The binder, a nanobody, covered a largely polar, charged surface made of a short loop and the helices around it. The target was a peptide ABC transporter substrate-binding protein from Gammaproteobacteria, possibly a single domain of it.

Target sequence: MRMRESDWKVFKRIRALALERFSQRILDECREICMKQTSSAHERYLELFRLIHERDKLIAAAFDRFSRSSAYMSLRLIRSMNLLTDAEVAELSAEAQEVTDPEG

Starting nanobody: QVQLAETGGGLVQPGGARTLSCAASESILSFSVIGWYRQAPGKPRELVAEIFRYGYTKYGDSLKGRFTISRDNAANTVNLQMNNLAPEDTALYYCNANPIENDDGDDYWGQGTQVTVSS

Predicted starting complex, target first:
């Protein structure tokens, strides 16, 4: 299914916002690991390595297919991750909102 | 415009092996994901394998363990090693690529290469 031009313009912008928000969430998780006083430095390093590896799989799934033909799938995943505001979702057409509803 | 060219198709005996190659007119490092899809007559196109920018790979559910995707940066190709081929693997195999930056929103497809596994 190919996203129409008006929705594609909205998607490009809100995808960039979502990616920034997700990246910041990941950085916050990294900071928490780095500051654990109950873990050794080596243990914190290993935990950080595993976290980055696992989060990269989520980035790949939600963001790395960046085309109109993949946009609805990407947007559904992005919405399921709570990375968009209600106002941002409302900028999409009703069709795009319905087909990308993670509950639907 | 990005052009993708598939090679390596042909006739294969059951149990045989084949390597498909996808060459790109631009650096394969400009794509966030490159992959292989296949379509048998009368069936929908399905994912075979894909490789992401940082090396993560993903495979179609029915293909686990028999197929391996890899990048060859020096050759500027993405390759699909197919082992233990069976008649149900007979299909037209397509390369698809999604660019990292995509203002127009187009992804790219090759023309396809036929793999035929005789019974």
């Amino acid at each position: 299914m190919r996203m129409r031009e008006s929705d594609w313009k909205v998607f490009k912008r809100i995808r960039a916002l979502a990616l920034e928000r997700f990246s910041q969430r990941i950085l916050d998780e990294c900071r928490e690991i780095c500051m654990k006083q109950t873990s050794s430095a080596h243990e914190r390093y290993l935990e950080l390595f595993r976290l980055i590896h696992e989060r990269d799989k989520l980035i790949a799934a939600a963001f790395d297919r960046f085309s109109r033909s993949s946009a609805y799938m990407s947007l559904r995943l992005i919405r399921s991750m709570n990375l968009l505001t209600d106002a941002e979702v409302a900028e999409l057409s009703a069709e795009a909102q319905e087909v990308t509803d993670p509950e639907g | 415009q990005v052009q993708l060219a598939e090679t390596g198709g042909g006739l294969v005996q059951p149990g045989g092996a084949r390597t498909l190659s996808c060459a790109a007119s631009e650096s394969i490092l400009s794509f966030s994901v490159i992959g292989w899809y296949r379509q048998a007559p009368g069936k929908p196109r399905e994912l075979v394998a894909e490789i992401f920018r940082y090396g993560y790979t993903k495979y179609g559910d029915s293909l686990k363990g028999r197929f391996t995707i890899s990048r060859d940066n020096a050759a500027n190709t993405v390759n699909l090693q197919m082992n233990n081929l069976a008649p149900e693997d007979t299909a037209l195999y397509y390369c698809n690529a999604n660019p990292i930056e995509n203002d127009d929103g187009d992804d790219y497809w090759g023309q396809g290469t036929q793999v035929t596994v005789s019974s």

Numbering is sequential along each chain rather than by an antibody scheme. The target loop ran from Asp64 to Ser67, flanked by helical residues Asp56, Lys57 and Ala60 on one side and Arg68 to Ser70 on the other, with Trp8 and Lys12 nearby. All structures and outcomes here are unverified predictions from a structural model, not measurements. Each variant was compared with the parent, the best design up to that point.

## Variant 1: position 99

Pro99Gly, in CDR3, made the nanobody far less likely to bind, by the model. The proline had only grazed target Phe66, yet the variant could not be placed reliably on the target. Proline restricts the backbone and glycine frees it, so the ring may have held CDR3 in shape.

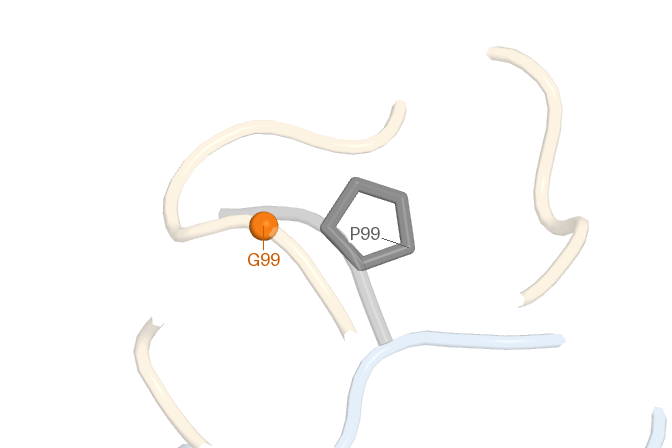
Pro99Gly, with no target residue near enough to draw; close-ups show old side chains in gray, new ones in orange and target residues in blue. Here and below, any dashes link polar atoms that lie close in one sampled model; a bond that most other predictions lack is treated as absent in the text.

## Variant 2: position 102

Asn102Ser was expected to reduce affinity sharply. The CDR3 asparagine had rested against target Phe66 and hydrogen-bonded to its backbone; with serine, the binding mode was uncertain. The shorter side chain probably could not serve both roles.

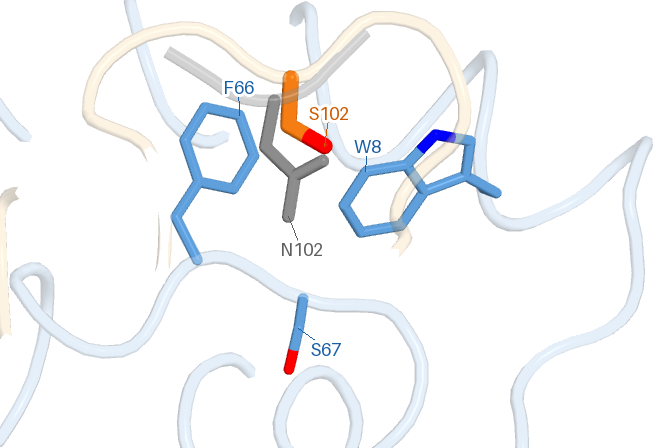
Asn102Ser with target Trp8, Phe66 and Ser67.

## Variant 3: position 98

With Asn98His in CDR3, binding was more likely, by the model, and this variant became the parent. Both residues lay against target Arg65 and hydrogen-bonded to Ser67. The contacts did not explain the gain, although a flat imidazole ring may fit an arginine better than an amide does.

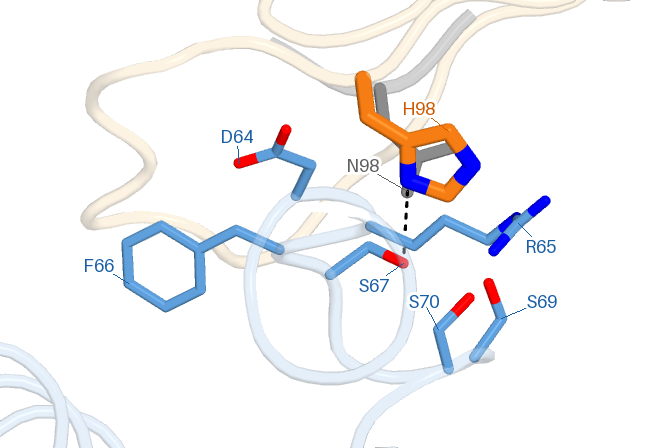
Asn98His with target residues Asp64 to Ser67, Ser69 and Ser70.

## Variant 4: position 100

Ile100Val left predicted affinity essentially unchanged, and the parent was kept. Either CDR3 side chain only brushed target Phe66, so the lost methyl group apparently contributed little.

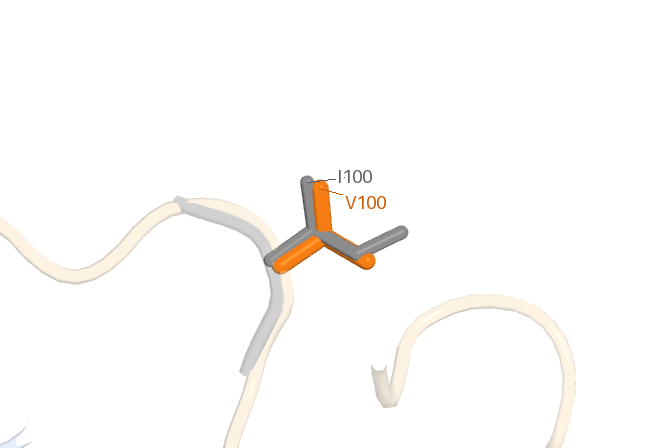
Ile100Val, with no target residue near enough to draw.

## Variant 5: position 54

The model rated Tyr54His, in CDR2, much less likely to bind. Tyrosine had made marginal contact with target Asp56, whereas histidine made no consistent contact. Binder Asp103 also lost its backbone hydrogen bond to target Trp8, suggesting a wider disturbance in this parent.

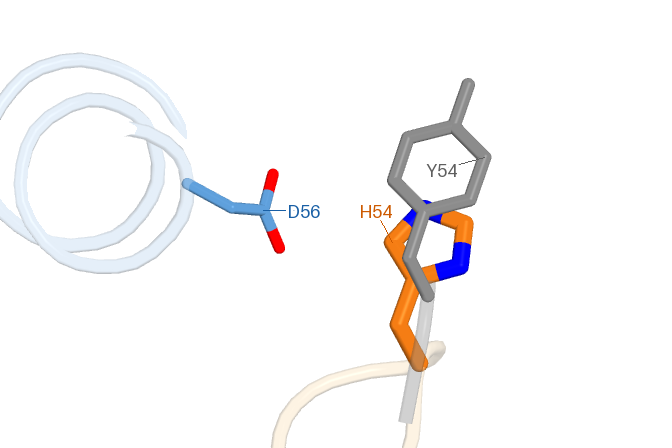
Tyr54His with target Asp56.

## Variant 6: positions 58, 103 and 105

A large reduction in affinity was expected for Lys58Ser/Asp103Gly/Gly105Arg, which had no dependable modelled complex. In the parent, CDR2 Lys58 sat near the like charge of target Arg65. CDR3 Asp103 formed a salt bridge with target Lys12 and backbone hydrogen bonds to Trp8 and Lys12, while Gly105 paired backbone to backbone with Arg68. Disrupting CDR3 may have outweighed any relief of repulsion, but the effects could not be separated.

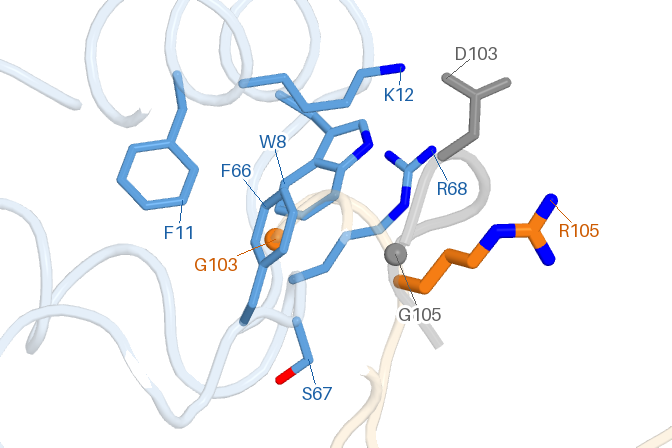
Asp103Gly and Gly105Arg laid onto the parent's pose, with target Trp8, Phe11, Lys12 and Phe66 to Arg68.

## Variant 7: positions 52, 103 and 104

Phe52Arg/Asp103Gln/Asp104Gln was also far less likely to bind, by the model. In CDR2, Arg52 kept phenylalanine's packing against target Ala60 and Asp64, added salt bridges to Asp56 and Asp64, and hydrogen-bonded to the Asp56 backbone. Both glutamines kept their backbone hydrogen bonds (Gln104 to target Arg68), but the Lys12 salt bridge disappeared.

Elsewhere, binder Tyr37 gained a hydrogen bond to target Arg65, Lys58 no longer lay near that arginine, and Tyr56 lost contact with Ala60. The new polar contacts apparently did not compensate, perhaps because two acids had been removed beside a basic patch.

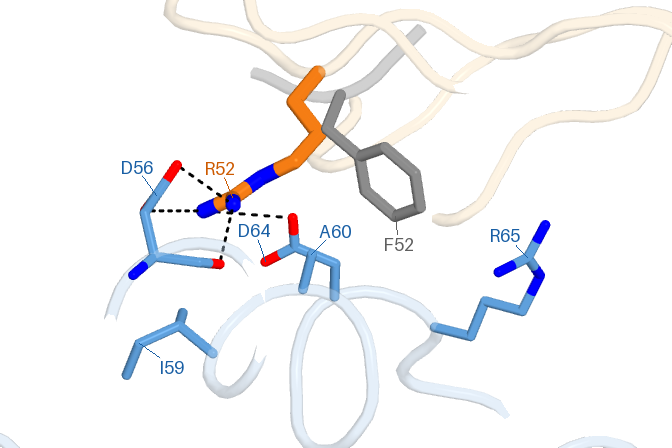
Phe52Arg with target Asp56, Ile59, Ala60, Asp64 and Arg65.

## Variant 8: positions 58, 98 and 102

Lys58Asn/His98Asn/Asn102Ser was expected to reduce affinity greatly, and its placement on the target was unreliable. It removed the charge near target Arg65, reversed the favorable histidine substitution and shortened the side chain that had engaged Phe66. Asn102Ser alone had been similarly damaging, so little could be inferred about position 58.

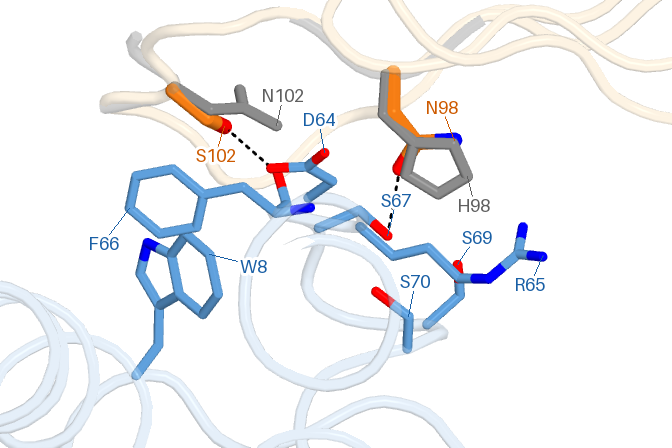
His98Asn and Asn102Ser with target Trp8, Asp64 to Ser67, Ser69 and Ser70.

## Variant 9: position 100

Ile100Arg lowered the modelled likelihood of binding. Arginine, like isoleucine, scarcely reached target Phe66. Binder Val33 gained packing and Arg53 a salt bridge with target Asp64, but Asp103 lost its salt bridge to Lys12. Since valine had been tolerated, the added length or charge may have unsettled CDR3.

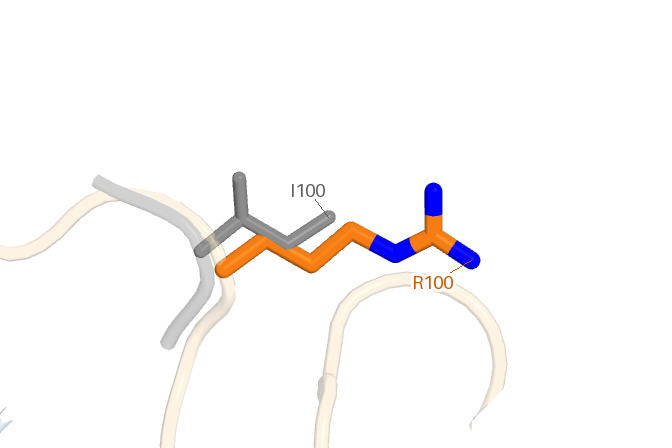
Ile100Arg, with no target residue near enough to draw.

## Variant 10: position 105

For Gly105His, the model made binding far less likely and found no convincing arrangement of the complex. Glycine had formed a main-chain hydrogen bond with the backbone of target Arg68. That close approach may leave no room for a large side chain, consistent with the earlier variant containing Gly105Arg.

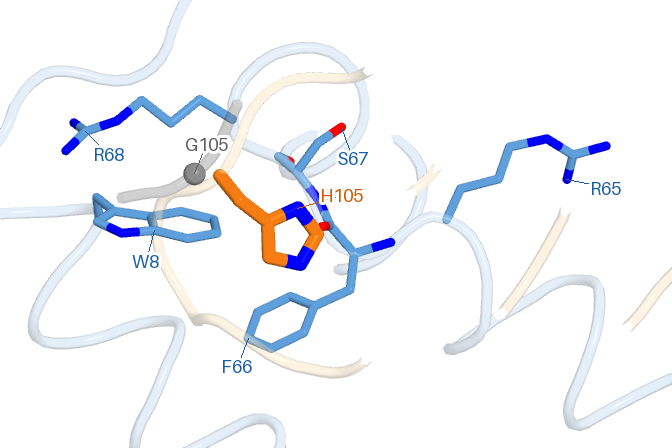
Gly105His laid onto the parent's pose, with target Trp8 and Arg65 to Arg68.

## Variant 11: position 32

Ser32Gly, in CDR1, was expected to enhance affinity and was carried forward with His98. Serine had packed against target Asp64 and hydrogen-bonded to its backbone, whereas glycine made only slight contact. Binder Lys58 was also no longer close to target Arg65. Losing the side chain may have let the nanobody settle more favorably, though the direct contacts did not account for the gain.

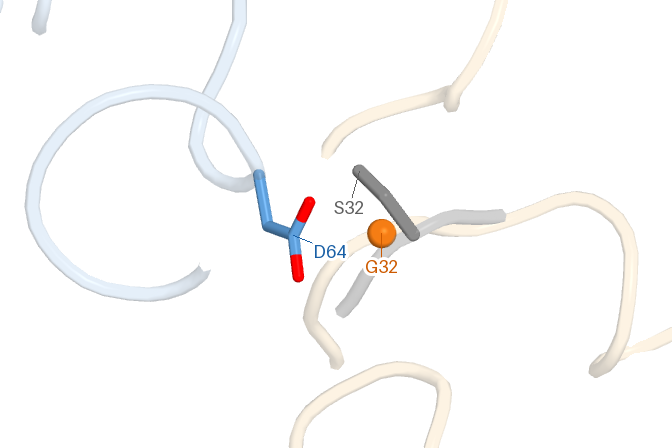
Ser32Gly with target Asp64.

## Variant 12: position 103

Asp103Glu was less likely to bind, by the model. Glutamate preserved the salt bridge to target Lys12 and the backbone hydrogen bonds to Trp8 and Lys12, so the contacts offered no explanation. The longer acid may have fitted this parent less well.

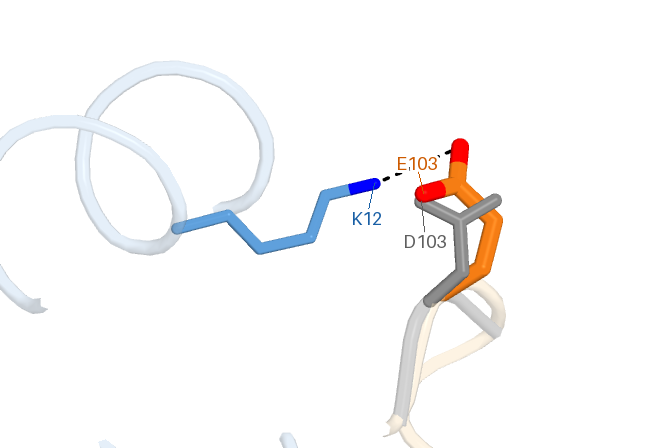
Asp103Glu with target Lys12.

## Variant 13: positions 56, 103 and 106

Expected affinity fell steeply with Tyr56Leu/Asp103Trp/Asp106Ser. In CDR2, tyrosine had covered target Lys57 and Ala60, but leucine reached only Lys57. Trp103 kept the backbone hydrogen bond to target Lys12 while losing the salt bridge and the bond to Trp8. CDR3 Asp106 had grazed target Arg2 and Ser67, and serine grazed only Ser67. Any of these losses could have contributed.

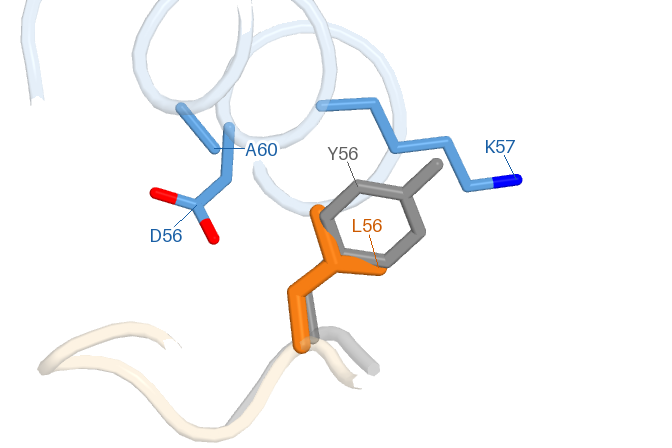
Tyr56Leu with target Asp56, Lys57 and Ala60.

## Variant 14: position 52

Phe52Leu was expected to reduce affinity. The aromatic ring had spanned target Ala60 and Asp64, whereas leucine contacted only Ala60. Binder Val33 gained packing against Asp64, and Asp107 lost its packing against target Ser67. A broad, flat side chain seemed better suited to this junction of helix and loop.

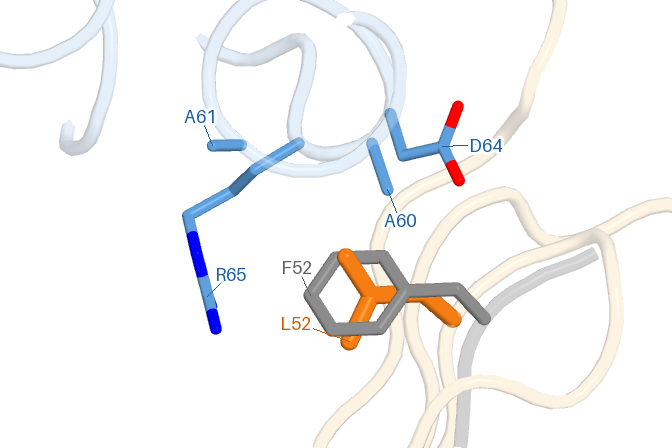
Phe52Leu with target Ala60, Ala61, Asp64 and Arg65.

## Variant 15: position 54

Tyr54His, now in the Gly32 parent, was about as likely to bind as that parent, by the model, and was not retained. This time histidine packed against target Asp56 and hydrogen-bonded to it, where tyrosine had hardly touched it, and binder Val33 gained contact with target Asp64. The contrast with variant 5 suggested that histidine's fit depended on position 32.

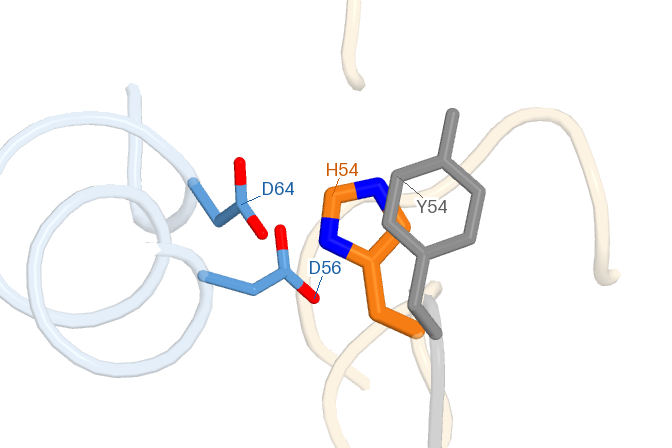
Tyr54His with target Asp56 and Asp64.

## Variant 16: positions 33, 54 and 103

Val33Ala/Tyr54His/Asp103Glu was expected to enhance affinity and replaced the parent. In CDR1, Ala33 packed against target Arg65 as valine had. His54 again engaged Asp56, and Glu103 kept the contacts with Trp8 and Lys12. Binder Glu50 and Phe52 newly packed against Arg65, although Lys58 was again close to it.

The smaller alanine may have let its neighbors close around the arginine. However, Val33Ala was never tested alone, and the other two substitutions had been neutral and unfavorable singly in this parent, so the gain could be assigned only to the combination.

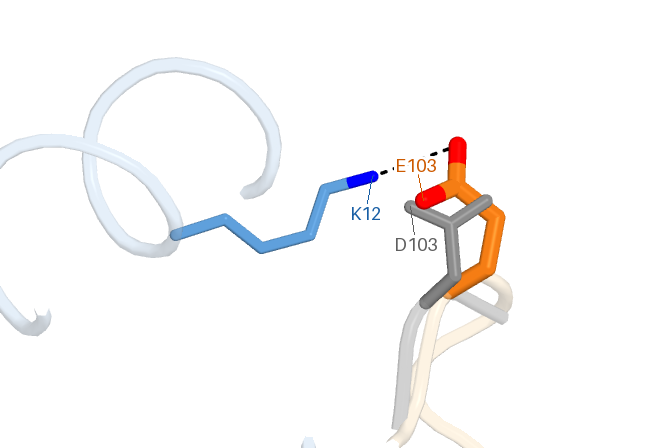
Asp103Glu with target Lys12.

## What the predictions favored

The best design overall was variant 16, carrying Ser32Gly/Val33Ala/Tyr54His/Asn98His/Asp103Glu. Its interface was modelled with confidence, and it was predicted to be far more likely to bind than the starting nanobody.

Final nanobody: QVQLAETGGGLVQPGGARTLSCAASESILSFGAIGWYRQAPGKPRELVAEIFRHGYTKYGDSLKGRFTISRDNAANTVNLQMNNLAPEDTALYYCNAHPIENEDGDDYWGQGTQVTVSS

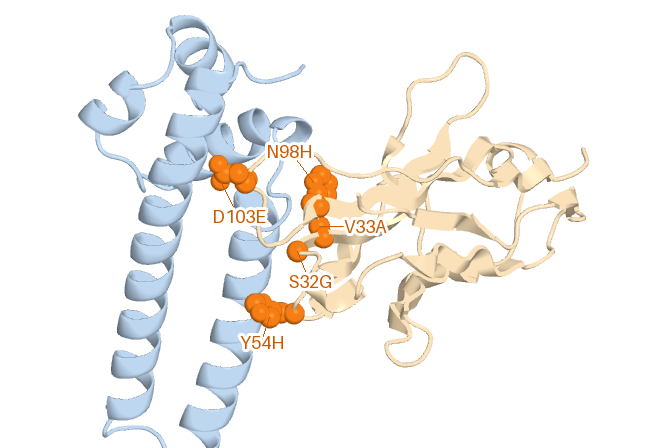
The final complex, with the target in pale blue, the binder in pale orange and side chains that differ from the start as orange spheres.

The predictions favored surrounding target Arg65 with binder Ala33, Phe52, His98 and a salt-bridging Glu50, with glycine at nearby position 32. Aromatic rings at binder positions 52 and 56 covered target Lys57, Ala60 and Asp64, and His54 suited Asp56 once Gly32 was present. In CDR3, the model preferred Pro99, an aliphatic residue at 100, Asn102 against target Phe66, an acid at 103 facing Lys12, and Gly105 against the Arg68 backbone. The backbone of binder Asp104 also bonded to Arg68, and Asp107 engaged target Ser67 and Ser69.

The predictions argued against loosening CDR3 at position 99, shortening Asn102, putting bulk at 105, arginine at 100 or leucine at 52. Every variant lacking an acid at 103 fared far worse, though each carried other substitutions too. Extra salt bridges did not ensure a predicted gain, and substitutions at 54 and 103 had to be judged in the context of their neighbors.